The surface covered by this nanobody is a largely hydrophobic helical face, flanked by charged residues and an extended loop. It belongs to an HTH luxR-type domain-containing protein from Streptomyces.

Target sequence: MWRRARPAGAPAVARGEGFVSPGLTPRERDVLALLGRTMTNTQIARHLHIEESTAKTHVQSVLSKLGVHTRVEAALMASRAGL

Starting nanobody: EVQLVESGGGLVQPGGSLRLSCAASGSISSDSIMAWYRQAPGKGRELVAGITHNGRPLYADSVKGRFTISRDNAKNTLYLQMNSLRPEDTAVYYCAFWDFPRGSLLWRRYWGQGTLVTVSS

Predicted complex (target, then binder):
């Protein structure tokens, strides 16, 4: 797997980079599906009947396990996968 | 292998518009995400917008209502229409192609070389 960051002055053609598949828990899969529906942490918490702080923690875990940095990236992945 | 060629960057006044293009070629899977990222001086690279192969767009909050992402699957070309540009939009804009070779969440991402957008008086 290639490194995510590129050195300054790298060649015109960039090699691919990626992340090896993580094991999402069943609750994390639920959270990813709701991120695909563009729900906020408050909406996720209400939907799953959990505290907002817990929803935030799940979202952060999902982003980390997917190897992405933003909710929008996770939402794109969920939407592509049909979740 | 995937090759990405961006074009359309340049110098524009605040309030102006630009349209970026990214032509993708090579081994293109039909199950892909294309996206625009940007990197401002002294900052990390951030997602601007992404679009699934079925055409569902998603945007960073900072650009909603001003930028429109689209893709032409027949031409494997990604576009970004940028309206109401602000000095804080000044950055190198990168095309990204996400490939999913072995599973629904296992991904590999390719980058273009970037195109400079400068928004200044």
């Amino acid at each position: 797997m290639w490194r995510r960051a590129r050195p300054a002055g790298a060649p015109a053609v960039a090699r691919g980079e990626g992340f090896v598949s993580p094991g999402l828990t069943p609750r994390e899969r639920d959270v990813l599906a709701l991120l695909g529906r563009t729900m906020t942490n408050t909406q996720i918490a209400r939907h799953l009947h959990i505290e907002e702080s817990t929803a935030k923690t799940h979202v952060q875990s999902v982003l980390s396990k997917l190897g992405v940095h933003t909710r929008v990236e996770a939402a794109l992945m969920a939407s592509r996968a049909g979740l | 292998e995937v090759q990405l060629v961006e074009s359309g960057g340049g110098l524009v006044q605040p309030g102006g518009s630009l349209r970026l293009s990214c032509a993708a070629s090579g081994s293109i899977s039909s199950d892909s995400i294309m996206a625009w990222y940007r990197q401002a001086p002294g900052k990390g690279r951030e997602l601007v917008a992404g679009i699934t192969h079925n055409g569902r767009p998603l945007y960073a909050d900072s650009v909603k209502g001003r930028f429109t992402i689209s893709r032409d699957n027949a031409k494997n070309t990604l576009y970004l229409q940028m309206n109401s540009l602000r000095p804080e939009d000044t950055a190198v804009y990168y095309c990204a192609f996400w490939d999913f070779p072995r599973g629904s969440l296992l991904w590999r991402r390719y980058w273009g070389q970037g195109t400079l957008v400068t928004v200044s008086s």

Numbering is sequential along each chain and follows no antibody convention. Initially, binder Ile33, Leu58, Trp98 and Phe100 cover the helix around target Leu76 and Met77, while CDR3 also reaches the loop around target Phe19. All structures and binding effects described here are computed, not measured. Each round modifies the best design so far, called the reference.

## Round 1

Together, Asp31Phe, Ile33Phe, Phe100Leu and Leu105Thr are predicted to hinder binding severely. No reliable pose emerges. Phenylalanine cannot keep Asp31's salt bridge to target Arg80, and the other changes all reshape the packing around target Met77, so several causes are plausible.

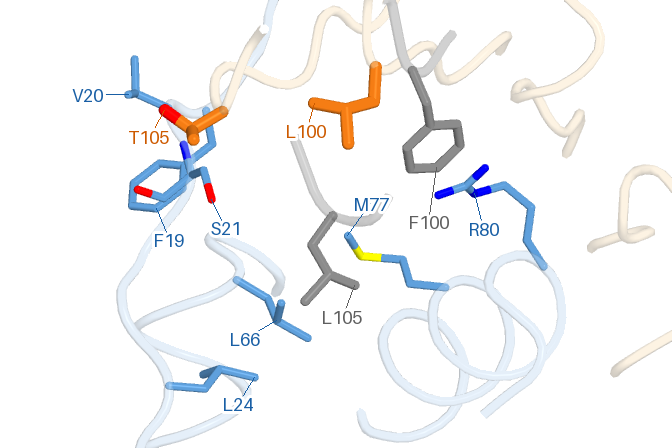
Leu105Thr and Phe100Leu are laid onto the earlier pose near target Leu66, Met77 and Arg80, with old side chains gray, new ones orange and target residues blue. These views use one predicted model apiece and draw its polar contacts as dashes; the text counts only contacts that most of the models share.

## Round 2

With Leu105Met, Leu106Asp, Trp107Ile and Arg108Tyr, engagement with the target likely fades sharply. In the reference, binder Trp107 rests against target Phe19 and Met77. Isoleucine may fill that space poorly, although the variant's placement is too uncertain to tell.

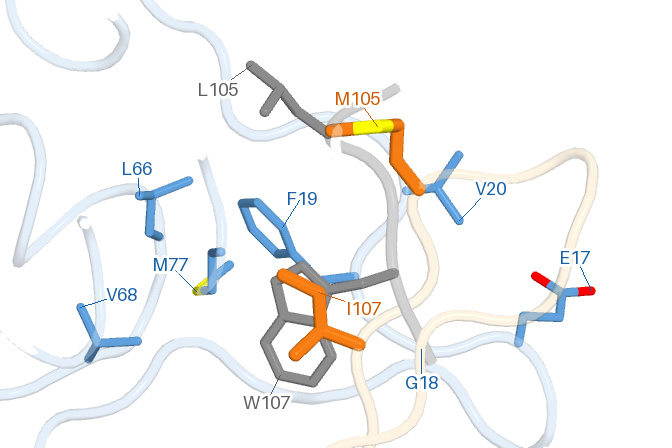
Trp107Ile and Leu105Met are shown with target Phe19, Leu66 and Met77.

## Round 3

In simulations, the Asp31Glu, Arg56Thr, Phe100Thr and Tyr110Leu variant binds far less favorably than the reference. Its pose is unresolved. Threonine may be too short to reproduce either Arg56's hydrogen bonds to target Gly36 and Ser79 or Phe100's cover of target Met77.

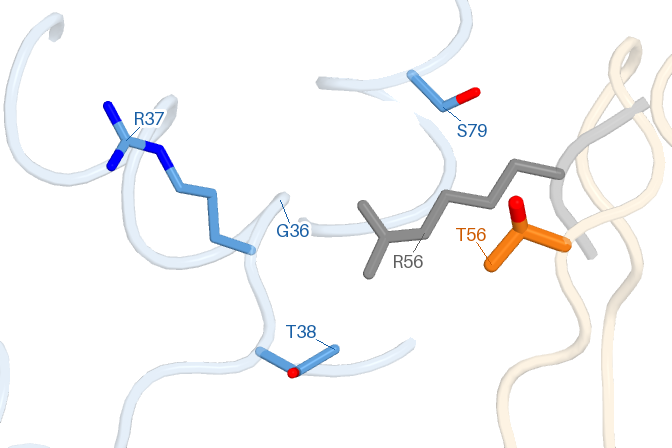
Arg56Thr is shown with target Gly36 and Ser79.

## Round 4

Ile33Met, Gly50Leu, Tyr59Ile and Ser104Gly are expected to hinder binding greatly. The model finds no dependable arrangement. Binder Gly50 only grazes target Leu76, but a side chain added there could crowd the helix.

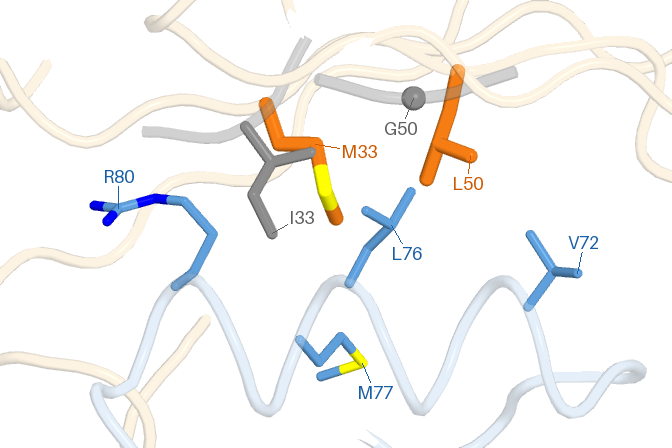
Ile33Met and Gly50Leu appear with target Leu76, Met77 and Arg80.

## Round 5

Asp31Glu, Ser104Phe, Leu105Met and Arg109Tyr make predicted engagement fall steeply. The new contacts cannot be assigned, but neutral tyrosine cannot replace the salt bridge between binder Arg109 and target Glu73.

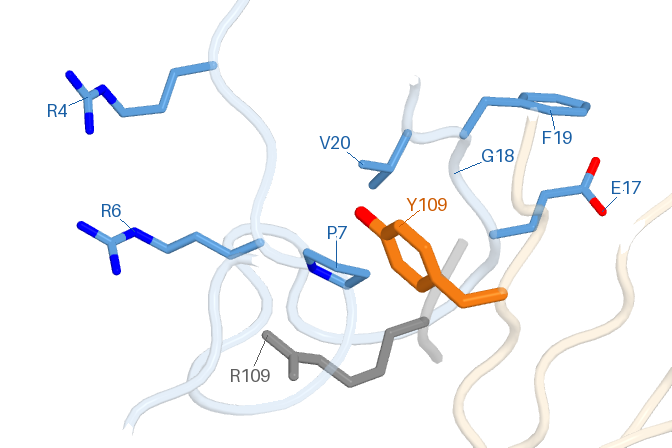
Arg109Tyr is shown with target Arg6, Glu17 and Phe19.

## Round 6

The modelled Asp31Thr, Gly50Met, Leu58Phe and Arg109Tyr variant binds much less favorably than the reference. It gives up the charges that paired with target Arg80 and Glu73 and adds bulk near target Leu76. Either could explain why no clear pose forms.

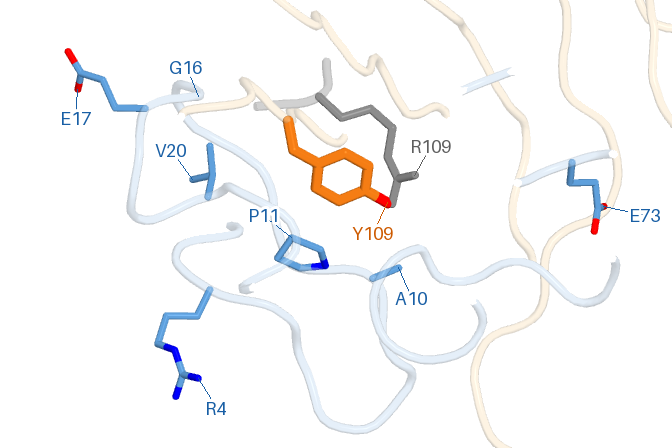
Arg109Tyr appears with target Glu17, Val20 and Glu73.

## Round 7

For this binder, Asn54Glu, Pro101Val, Leu106Ser and Trp107Phe are predicted to help binding. Two positions without steady contacts join the interface: binder Glu54 meets target Ala81, and Val101 meets target Phe19. The hydroxyl of binder Ser106 allows a hydrogen bond to target Ser21. Binder Phe107 loses tryptophan's bond to the target Leu66 backbone but stays against target Met77, and its backbone pairing moves from target Phe19 to Val20.

A better fit along the target loop may outweigh the losses, which include hydrogen bonds from binder Arg56, but no single change can take the credit. All four pass into the new reference.

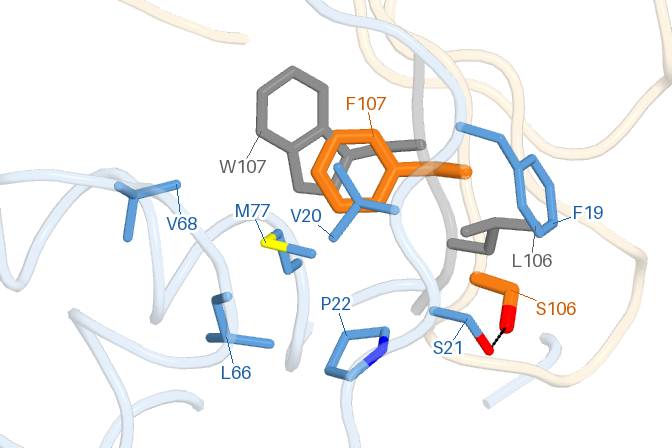
Trp107Phe and Leu106Ser are shown with target Phe19, Val20, Ser21 and Met77.

## Round 8

With Glu54Trp, Arg56Phe, Leu58Met and Leu105Tyr, modelled engagement fades. Binder Leu105 sits among target Pro22, Leu24, Leu32 and Leu83; tyrosine keeps only Leu32 of these and reaches target Arg80, suggesting a poor fit to this aliphatic pocket. Binder Phe56 also loses a hydrogen bond to the target Ser79 backbone, and a new one from Trp54 to the target Arg80 backbone apparently fails to compensate.

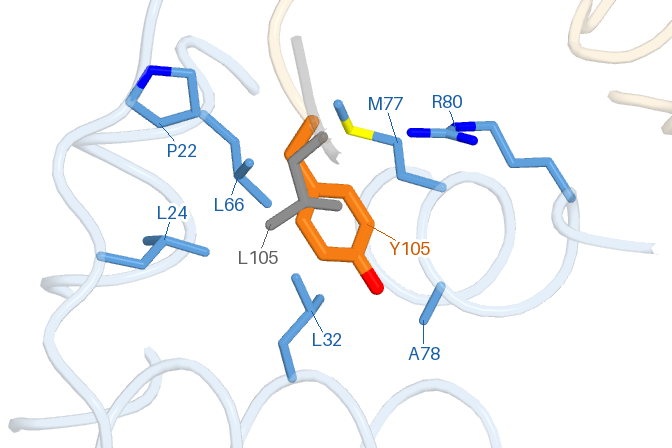
Leu105Tyr appears with target Pro22, Leu24, Leu32 and Arg80.

## Round 9

In simulations, the Glu54Val, Leu58Gly, Leu105Ile and Arg108Ile variant binds about as favorably as the reference, which is retained. Binder Ile105 preserves most of the pocket contacts, and Ile108 still lies against target Phe19. Packing lost at binder positions 54 and 58 may be offset by a regained hydrogen bond from Arg56 to target Ser79.

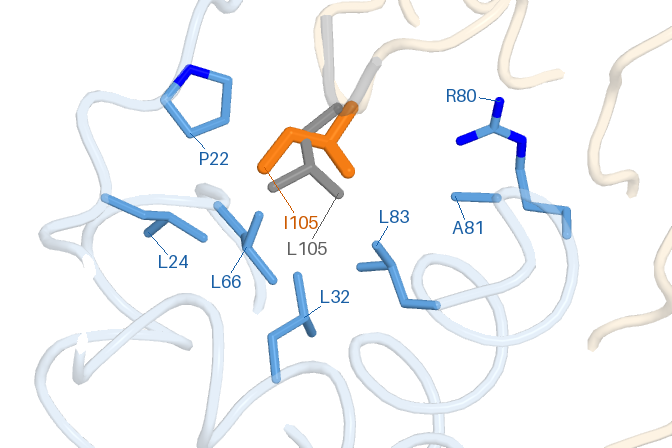
Leu105Ile is shown with target Pro22, Leu24, Leu32 and Leu83.

## Round 10

Arg56Lys, Pro57Ala, Trp98Phe and Ser104Thr are computed to help binding, and all enter the reference. Binder Phe98 keeps target Met77 but leaves Glu73, while Thr104 retains the backbone hydrogen bond to target Arg80. Binder Lys56 only brushes the helix, Ala57 makes no steady contact, and Leu58 gains target Val72. These contacts do not readily explain the improvement.

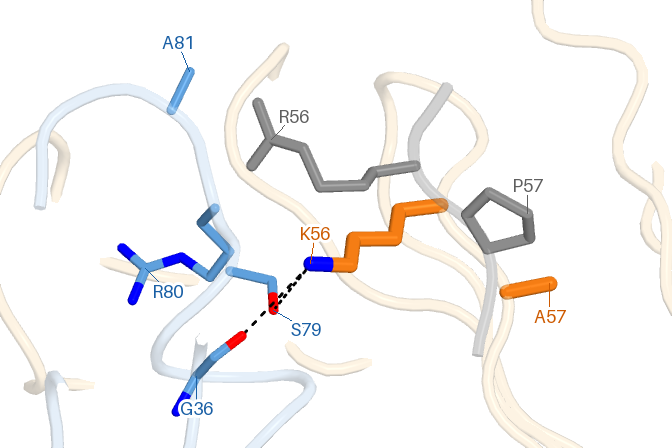
Arg56Lys and Pro57Ala appear with target Gly36, Ser79 and Arg80.

## Round 11

With Asp31Glu, Thr52Asn, Glu54Val and Gly103Pro, engagement is expected to weaken greatly. Binder Glu31 keeps its charge yet loses the salt bridge to target Arg80, suggesting that side-chain length matters. Binder Val54 and Pro103 make no lasting contact, and a hydrogen bond from Asn52 to target Ser79 appears insufficient to compensate.

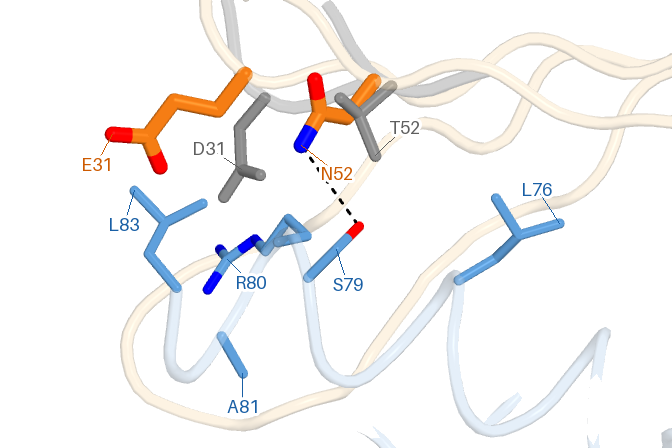
Asp31Glu and Thr52Asn are shown with target Leu76, Ser79 and Arg80.

## Round 12

The simulated Asp31Gln, Tyr59Ala, Phe107Met and Tyr110Trp variant binds far less favorably than the reference. Binder Gln31 touches target Arg80 without pairing charges. Binder Met107 keeps its backbone bond to target Val20 but no longer packs against it, and Trp110 merely skims target Gly16. The cost may therefore be spread across helix and loop.

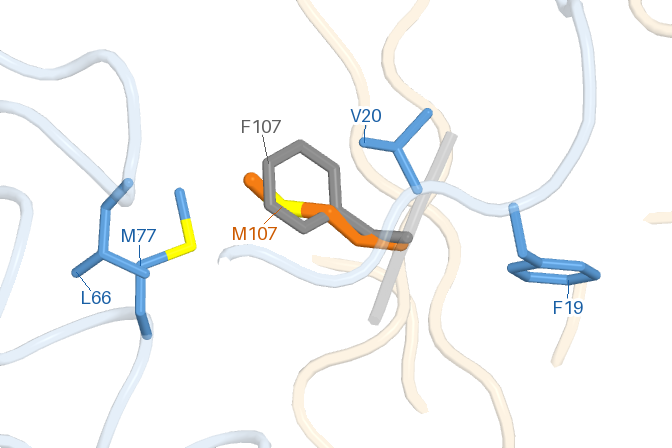
Phe107Met appears with target Val20 and Met77.

## Round 13

Asp31Glu, Tyr59Ser, Thr104Ile and Tyr110Leu are predicted to hinder binding. Target Arg80 loses its salt bridge with binder position 31 and its hydrogen bond with position 104, while binder Leu110 stays on target Gly16. A replacement bridge from binder Glu54 and extra packing by Phe107 may limit the damage.

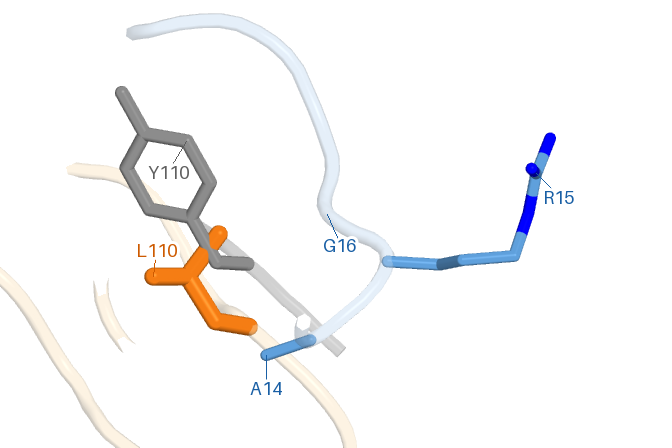
Tyr110Leu is shown with target Ala14, Arg15 and Gly16.

## Round 14

With Ile33Val, Tyr59Phe, Gly103Tyr and Phe107Gly, computed engagement drops sharply. The smaller binder residues at 33 and 107 both lose target Met77, and glycine also gives up packing against target Val20. Binder Tyr103 gains a backbone bond to target Gly82, which seems a poor exchange for that hydrophobic cover.

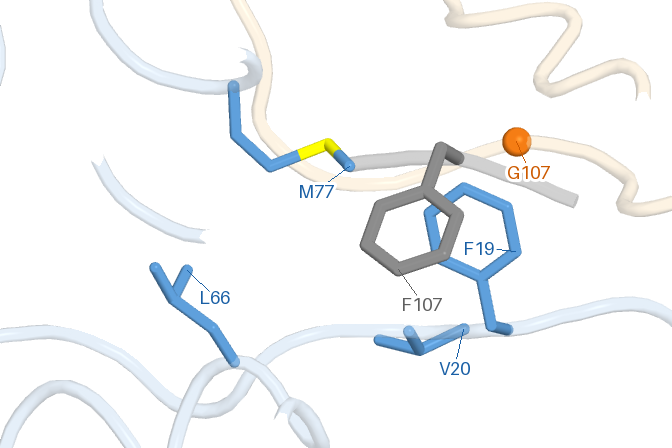
Phe107Gly appears with target Phe19, Val20 and Met77.

## Round 15

In simulations, the Gly50Glu, Tyr59Arg, Phe100Leu and Phe107Leu variant binds much less favorably than the reference. No trustworthy pose results. Removing both rings from target Met77 and introducing a charge near target Leu76 are plausible causes.

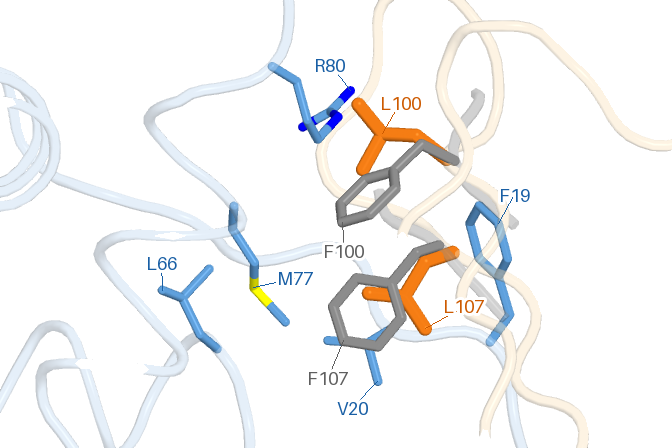
Phe107Leu and Phe100Leu are laid onto the earlier pose near target Val20, Met77 and Arg80.

## Round 16

Thr52Val, Leu58Asp, Tyr59Asp and Gly103Leu are expected to hinder binding severely. Binder Val52 gains packing, but the pose shifts and contacts with target Ala81 and Leu83 are lost. Binder Asp58 puts a carboxylate against target Val72 and Leu76. Since glycine at 58 is tolerated in round 9, burying charge may cost more than losing the leucine.

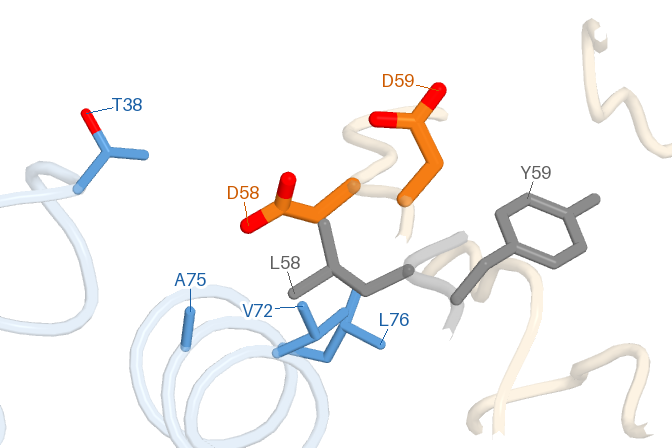
Leu58Asp and Tyr59Asp are shown with target Val72, Ala75 and Leu76.

## What the predictions favor

The best design combines the changes of rounds 7 and 10. It has a confidently modelled interface and is predicted to bind far better than the starting nanobody.

Final sequence: EVQLVESGGGLVQPGGSLRLSCAASGSISSDSIMAWYRQAPGKGRELVAGITHEGKALYADSVKGRFTISRDNAKNTLYLQMNSLRPEDTAVYYCAFFDFVRGTLSFRRYWGQGTLVTVSS

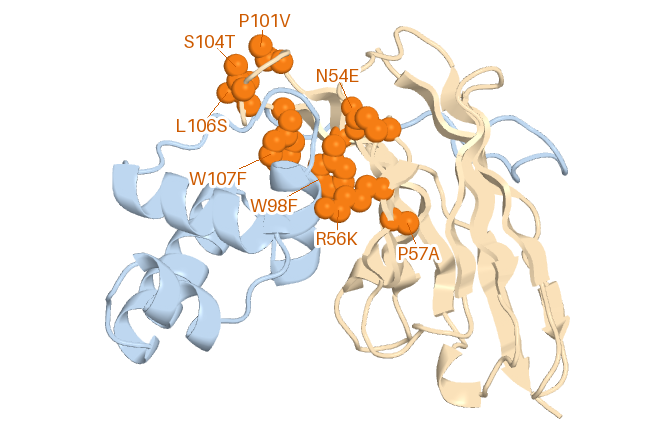
The final complex shows the target in pale blue and the binder in pale orange, with side chains that differ from the start as orange spheres.

Because the changes come in groups, preferences at single positions remain inferences. The predictions favor hydrophobic cover of target Met77 by binder Ile33, Phe98, Phe100 and Phe107, with leucine, or perhaps isoleucine, at 105 in the pocket around target Leu32. Binder Leu47 and Leu58 extend this cover toward target Val72. At its edges, binder Asp31 pairs with target Arg80, and Tyr37, never varied, hydrogen-bonds to target Glu73. Along the target loop, the favored design places Val101 against target Phe19 and a small polar Ser106 beside target Ser21, with backbone pairing from binder positions 107, 109 and 111.

The predictions disfavor variants that replace binder Asp31 or Ile33, remove the ring at 100 or 107, enlarge Gly50 or Gly103, or put charge against target Val72 and Leu76. Every variant that replaces binder Tyr59 also fares worse, although its marginal contact does not explain why.